# Designing a minibinder against KhpA

The target is the bacterial RNA-binding protein KhpA.

Target sequence: MNYKDLVDYMVKSLVDHPDEVEIREVEGEKSTILELRVTKEDIGKVIGKHGRIARAIRTIINASATKSGKRVVLEILD

Starting binder sequence: SRREELERWLRFLVELREELKSLRRFSARMYRLIEMQQAGEPIPPDDRELLERFLARGNITLDDVADAIGLLAFLIAKAKEDIRETKRAIAAEN

The predicted pose of the binder on its target:
Amino acid sequence: MNYKDLVDYMVKSLVDHPDEVEIREVEGEKSTILELRVTKEDIGKVIGKHGRIARAIRTIINASATKSGKRVVLEILD
Amino acid sequence: SRREELERWLRFLVELREELKSLRRFSARMYRLIEMQQAGEPIPPDDRELLERFLARGNITLDDVADAIGLLAFLIAKAKEDIRETKRAIAAEN
Repeated sequence: MNYKDLVDYMVKSLVDHPDEVEIREVEGEKSTILELRVTKEDIGKVIGKHGRIARAIRTIINASATKSGKRVVLEILD
Repeated sequence: SRREELERWLRFLVELREELKSLRRFSARMYRLIEMQQAGEPIPPDDRELLERFLARGNITLDDVADAIGLLAFLIAKAKEDIRETKRAIAAEN
């Protein structure tokens, strides 16, 4: 599973400005960090009411990464 | 090309379906283990290890897993729709 492509598709399906979605992959020693940027208007759509969408996205990533023995962290940047 | 893009989409859809199946099996297994624990039934060692790793994550509940399943199901439906649109675009070019 390419986690950058997975997050890219998930976020683009949720936002009003998919052409403004940017994901940067930063490799660390023990983990991969996916840095996500969206427009200010779309931040709420990615986080969701009470953070529910962001937690769902992280749950999917964690389940997938655990199967392959990887640690992948999603950071939503403002 | 559009055909290469379609092939990438189809592989991606397979991967999404596998993740959904995996999450559903995980959810069902966790619900069963919680029921056994509440009933005082012995939990096999492999299942106890799985339950302990789930609890060690600290911030993931069965409601979070249910939300993840729902999001994945939505994404699969969306991907199928996008694939149909791509197929139509290829057909229109021929």

Every structure and outcome below reflects a computational prediction of the interface, not a laboratory measurement.

## The surface around the target's Tyr9

Round 1 makes the substitutions F12D and E15K in the binder's first helix. Taken as a pair, they are predicted to disfavor binding. Binder Phe12 lies against the target's Leu6 and Tyr9, whereas Asp12 reaches only Tyr9, and Lys15 gives up the contact Glu15 had with target Met1. Binder Trp9 and Leu75 also leave Tyr9. A charged aspartate probably suits this largely nonpolar patch poorly, though either substitution could be responsible. The starting design remains the reference, meaning the best design so far, on which each round builds.

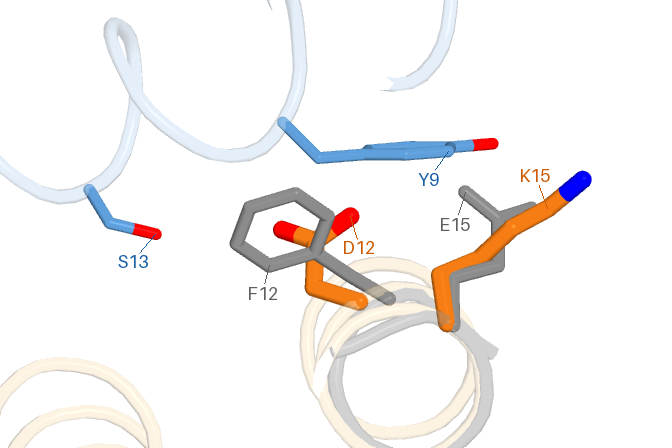
F12D and E15K near target Tyr9 and Ser13, with old side chains in gray, new ones in orange and target residues in blue. Each close-up shows one of several predicted models, with close polar atoms joined by dashes; the discussion ignores those that don't recur across predictions.

Round 2 combines E15V with A79V in the third helix. Compared with the reference, this binder shows a predicted loss of affinity. Val15 still meets target Met1 and Val79 still rests on target Tyr9, but the backbone hydrogen bond between position 79 and Tyr9 disappears. That bond, or the removed glutamate, may account for the loss. Neither substitution is kept.

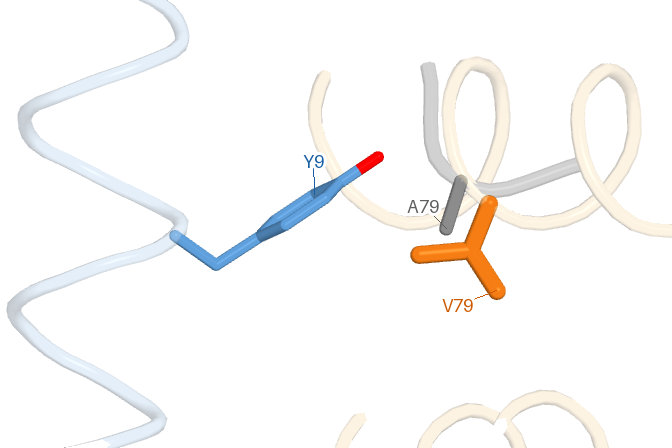
A79V beside target Tyr9.

Round 3 places A39R in the first helix and D47S in the second. Predicted binding roughly holds. Neither position has a lasting contact with the target before or after, which probably explains why altering their charges matters so little. The reference stays as it is.

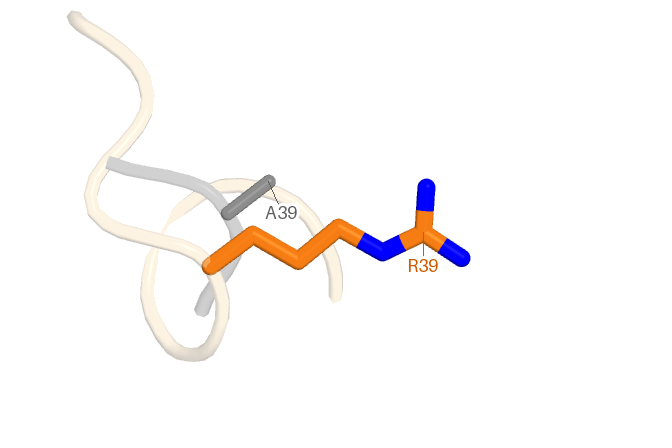
A39R, with no target residue near enough to draw.

Round 4 tries F12L and E15W. As modelled, the pair makes little difference to binding. Leu12 keeps target Tyr9 but loses Leu6. The large Trp15 spreads over the target's Met1, Leu6, Ile60 and Ser64 and hydrogen-bonds to Ser64, while binder Glu19 loses its own bond to that serine. Gains and losses may cancel, so a broader footprint need not be an improvement. The pair is not carried forward.

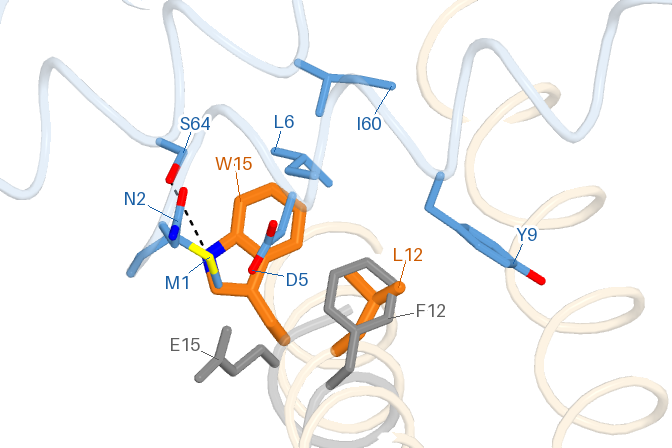
E15W and F12L among target Met1, Leu6, Tyr9, Ile60 and Ser64.

Round 5 pairs F12Y with D67W in the third helix. The prediction is impaired binding to the target. Tyr12 leaves the target's Leu6 and Tyr9 and only grazes Asp5. Trp67 lies against target Arg52 but, being uncharged, cannot replace the salt bridge that Asp67 made with it. Both the lost packing and the lost charge pair are plausible costs, and the reference stands.

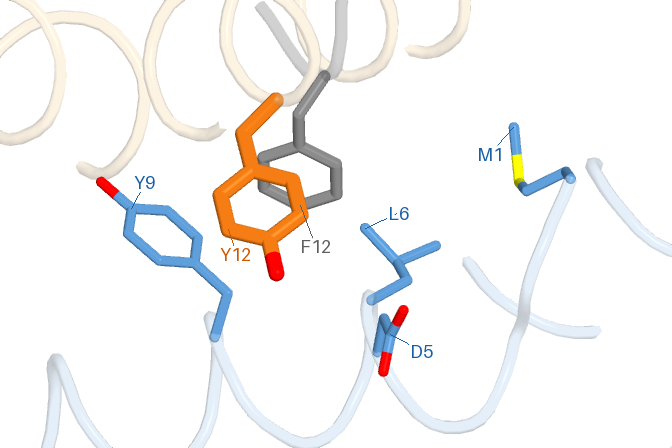
F12Y near target Met1, Asp5, Leu6 and Tyr9.

Round 6 introduces L20F in the first helix along with A79V. Taken together, they appear to favor binding in the prediction. Position 20 has no stable target contact as either leucine or phenylalanine. Val79 offers target Tyr9 more nonpolar surface than alanine, and this time the backbone hydrogen bond survives. Binder Lys78 also settles against Tyr9, and binder Asp64 against target Arg55.

Since A79V was also part of the losing pair in round 2, the credit cannot simply go to valine. Both substitutions enter the new reference.

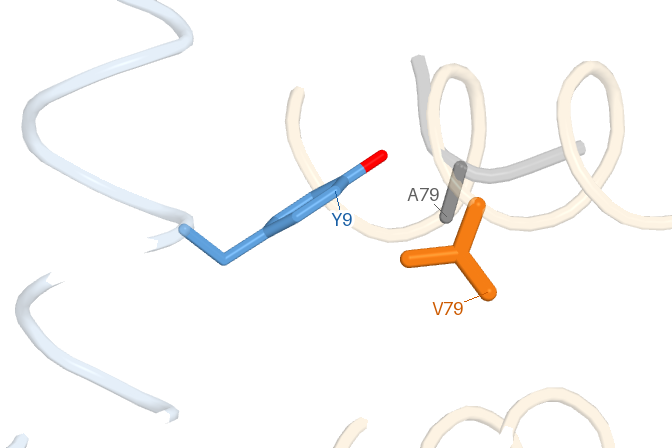
A79V and the neighboring target Tyr9.

## The charged rim and its neighbors

Round 7 makes L23A in the first helix and D64L in the third. Relative to the reference, the binder shows a loss of computed affinity. Ala23 gives up a faint contact with target Ala63. Leu64 still lies along target Arg55 but forms no salt bridge, a likely penalty beside a positive charge. Elsewhere, binder Phe20 picks up target Thr59 and Ala63, while binder Phe12 leaves target Tyr9. The pair is dropped.

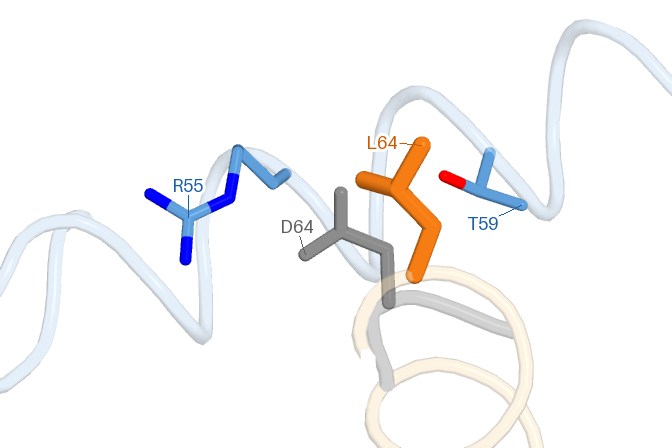
D64L beside target Arg55 and Thr59.

Round 8 puts two tyrosines in the first helix, F12Y and E18Y. Predicted binding worsens sharply. Tyr12 retains target Tyr9 but loses Leu6, while Tyr18 rests on target Lys67, which Glu18 only brushed. The added hydroxyl at position 12 may fit poorly, and removing an acid near a lysine may also cost something, but these modest contact changes do not explain so large a loss. Neither tyrosine is kept.

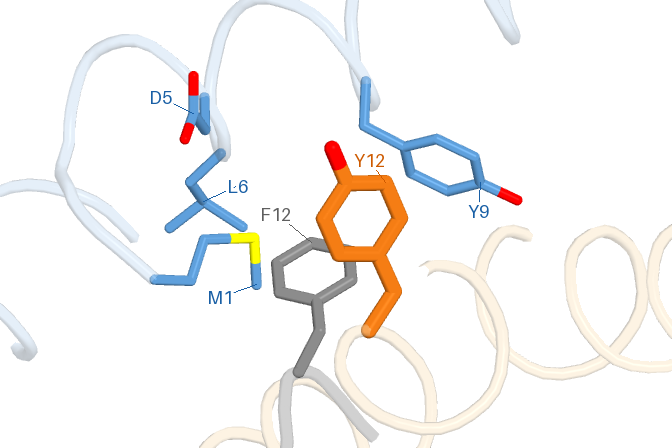
F12Y with target Met1, Asp5, Leu6 and Tyr9 around it.

Round 9 changes the third helix with D64A and K78Y. I read the prediction as a large loss for binding. In the reference, Asp64 forms a salt bridge with target Arg55, and Lys78 lies across target Tyr9 and Ser13, with a backbone hydrogen bond to Tyr9. The variant cannot be placed reliably on the target, so its contacts are unknown. Disturbing two separate attachment points at once may be too much, and the reference is retained.

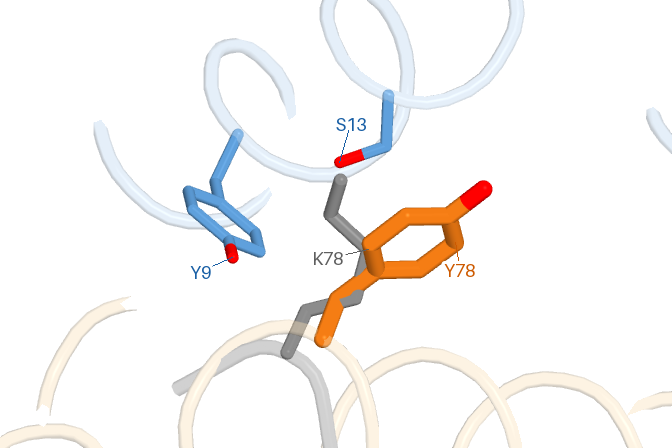
K78Y drawn with target Tyr9 and Ser13.

Round 10 tests E19D in the first helix and N59Y in a loop. The computed result is essentially unaltered binding. The shorter Asp19 preserves the salt bridge to target Lys67 and hydrogen-bonds to target Ser64, while Tyr59 only skims target Arg55. Exchanging one acid for another seems to conserve the local chemistry. The reference does not change.

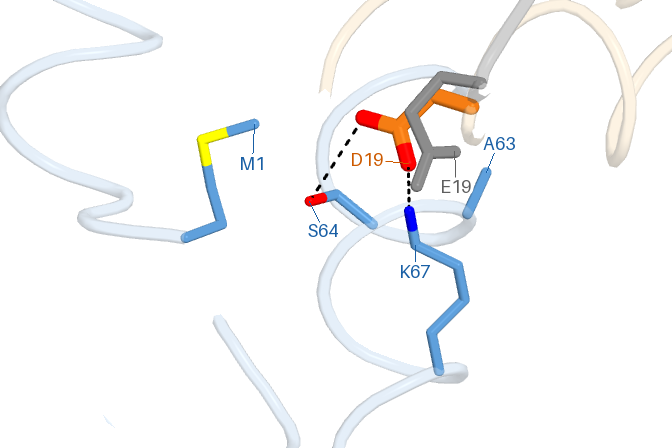
E19D near target Met1, Ala63, Ser64 and Lys67.

## The binder's first helix against the target's N-terminus

Round 11 makes L16Q and E18A, both in the first helix. As a pair, they are predicted to favor binding strongly. Their own contacts hardly explain this: Leu16 just reached target Leu6, Gln16 lightly brushes target Asp5, Leu6 and Tyr9, and Ala18 loses a marginal contact with target Lys67.

Their neighbors change more. Binder Phe12 trades target Leu6 for Asp5, binder Leu13 gains target Tyr9, and binder Glu19 moves from target Ser64 to Met1, which binder Glu15 releases. In this design binder Phe20 lies against the target's Leu6, Tyr9 and Met10. A reasonable inference is that the helix seats itself differently, though the share of each substitution is unknown. Both are carried into the new reference.

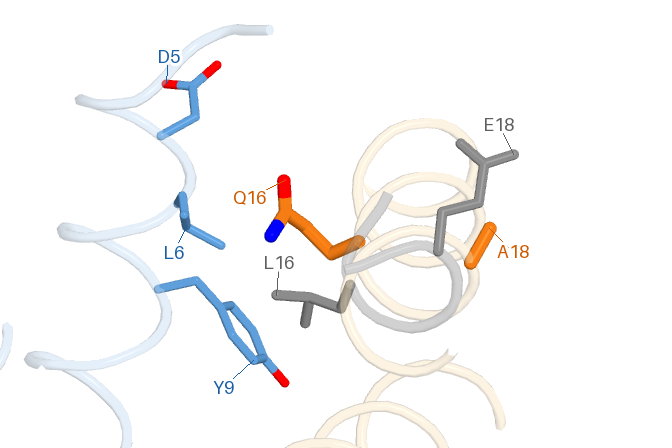
L16Q and E18A with target Asp5, Leu6 and Tyr9.

Round 12 tries E19L and Q37R in the same helix. Against the reference, the binder shows no appreciable change in predicted affinity. Glu19 rested on target Met1, whereas Leu19 only grazes target Leu6, and position 37 stays out of contact. Binder Ile60 and Asp67 lose packing against target Asn62 and Arg52, respectively. The acid at position 19 seems dispensable in this arrangement, but the pair is not adopted.

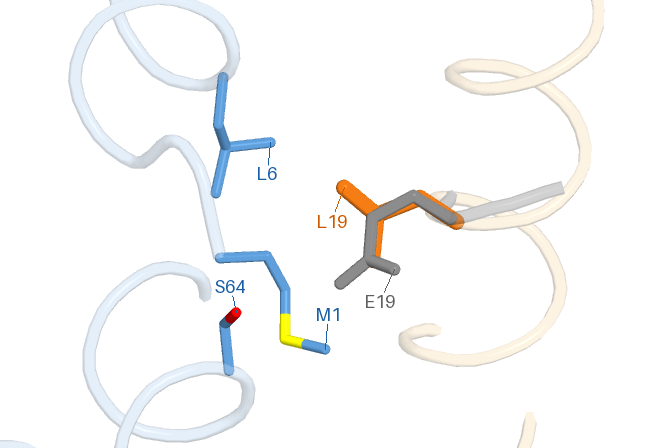
E19L near target Met1, Leu6 and Ser64.

## The target's two helices

Round 13 combines I60R, in a binder loop, with D64S. Modelled binding worsens greatly. Binder Ile60 sat against target Asn62, but Arg60 makes only glancing contacts with target Thr59, Asn62 and Ala63. Ser64 touches target Arg55 without a salt bridge. The binder shifts, and several first-helix contacts gained in round 11 disappear. Adding a positive charge and removing a negative one near Arg55 is probably unfavorable, and the pair is discarded.

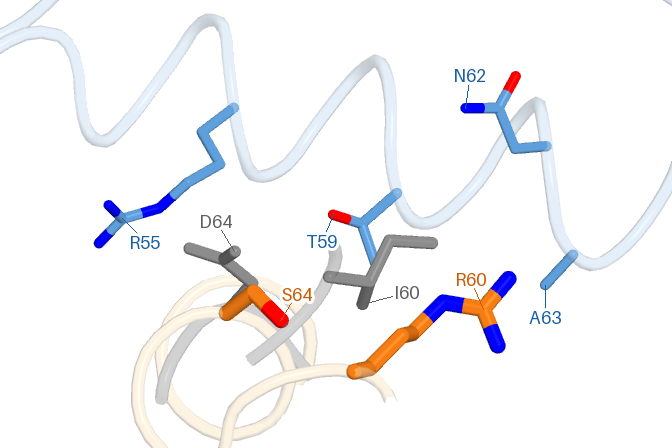
D64S and I60R facing target Arg55, Thr59, Asn62 and Ala63.

Round 14 makes F12L and S27A in the first helix. To my eye, the prediction leaves binding about where it was. Phe12 covered target Asp5 and Tyr9, while Leu12 scarcely reaches Asp5, and Ala27 loses a slight contact with target Ala63. Binder Leu75 gains Tyr9, which may compensate. As in round 4, a pair containing Leu12 is tolerated, so an aromatic ring here seems optional. The reference stays.

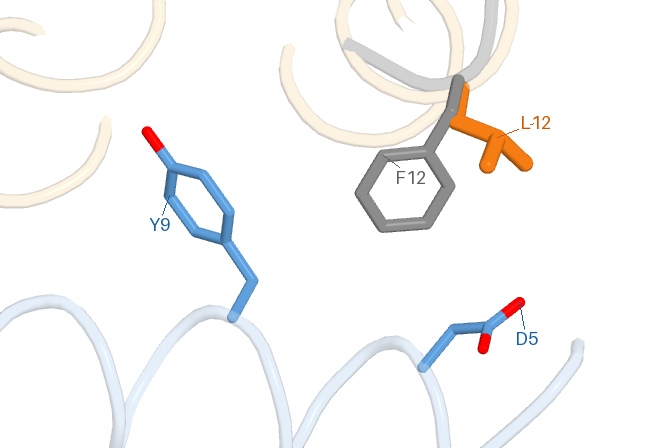
F12L beside target Asp5 and Tyr9.

Round 15 pairs F54Y in the second helix with L72R in the third. The prediction is severely impaired binding. Phe54 lay on target Asn62 and Ala63, but Tyr54 has no lasting contact. Arg72 still meets the target's Ile60, now bringing a charge to a hydrophobic partner. The binder shifts, and its Leu13 leaves target Tyr9. Both substitutions add polarity where nonpolar side chains sat, and either could cause the loss. Neither is kept.

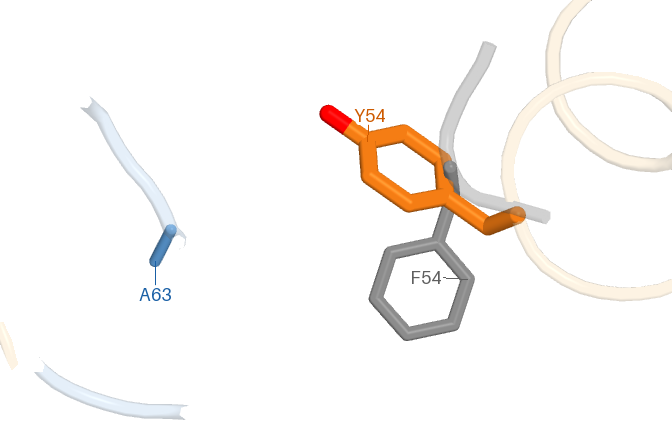
F54Y near target Ala63.

Round 16 combines E19L with V79A, restoring the original alanine. Taken together, they are predicted to disfavor binding strongly. Leu19 lies on target Ala63 and Ser64 instead of Met1. Ala79 keeps both the packing and the backbone hydrogen bond with target Tyr9, yet binder Leu13 loses Tyr9 and binder Phe20 loses target Leu6.

Because E19L was tolerated on this same reference in round 12, suspicion falls on V79A, although it is not tested alone. Valine's extra bulk may help maintain the arrangement around Tyr9. The reference is unchanged.

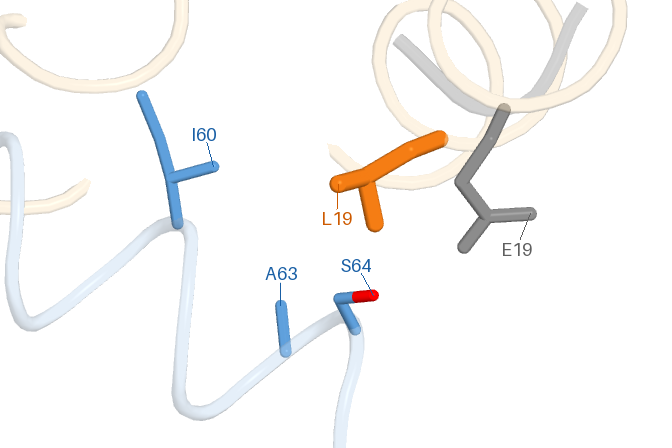
E19L with target Ile60, Ala63 and Ser64.

Round 17 restores the original leucine with F20L and adds R53N in the second helix. Compared with the reference, the binder shows a large loss of predicted affinity. Phe20 spanned the target's Leu6, Tyr9 and Met10, whereas Leu20 holds none of them. Asn53 loses only a light touch on target Thr66. The binder shifts, and its Phe12, Leu13 and Glu19 lose the contacts they gained in round 11. The missing ring is the likelier cause, though R53N may contribute. The pair is dropped.

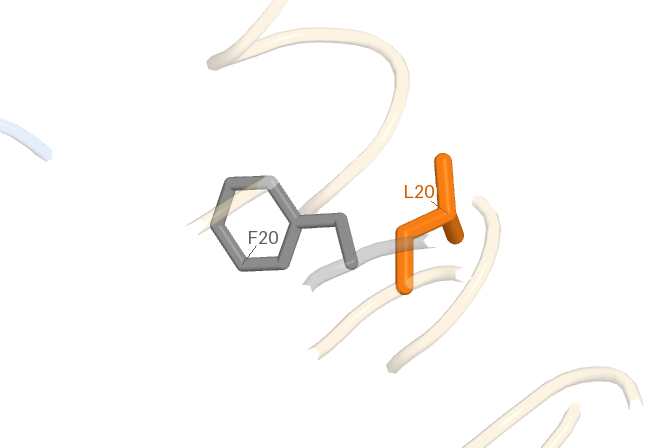
F20L, with no target residue close enough to be shown.

## The interface as a whole

The best design overall is the reference from round 11. It carries L16Q, E18A, L20F and A79V, has a confidently modelled interface, and is predicted to bind far better than the starting design.

Final binder sequence: SRREELERWLRFLVEQRAEFKSLRRFSARMYRLIEMQQAGEPIPPDDRELLERFLARGNITLDDVADAIGLLAFLIAKVKEDIRETKRAIAAEN

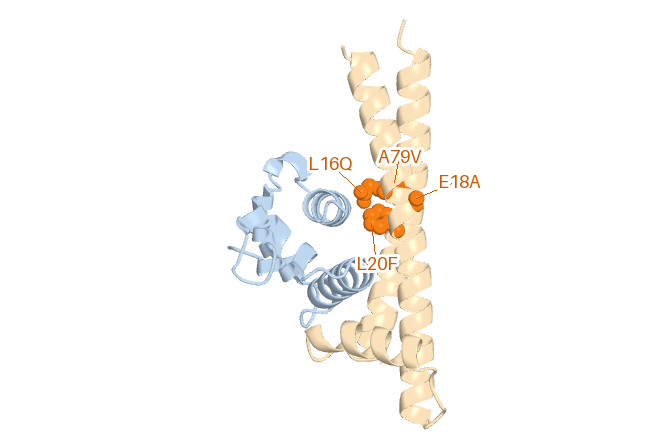
The final complex, with the target in pale blue, the binder in pale orange and the side chains that differ from the start as orange spheres.

The predictions favor a nonpolar cover over the target's Leu6, Tyr9 and Met10, supplied by binder Trp9, Phe12, Leu13, Phe20, Leu23, Leu75 and Val79, with binder Asp82 hydrogen-bonding to Tyr9. Phenylalanine at 20 and valine at 79 appear preferable to the smaller originals. Position 12 accepts phenylalanine or leucine, while every variant with aspartate or tyrosine there fares worse. Binder Gln16 and Ala18 are favored together, probably through their effect on neighboring residues.

On the target's other helix, the predictions favor hydrophobic side chains: binder Leu71 and Leu72 against target Ile60, binder Phe26 and Phe54 around target Ala63, and binder Ile60 against target Asn62. At the rim they favor acids, with binder Asp64 and Asp67 pairing with target Arg55 and Arg52.

Since substitutions always come in pairs here, these preferences remain inferences. They advise against removing those two acids, placing arginine at binder position 60 or 72, or adding a hydroxyl to the ring at 12 or 54. Changes away from the interface, at binder positions 37, 39 and 47, are expected to do little.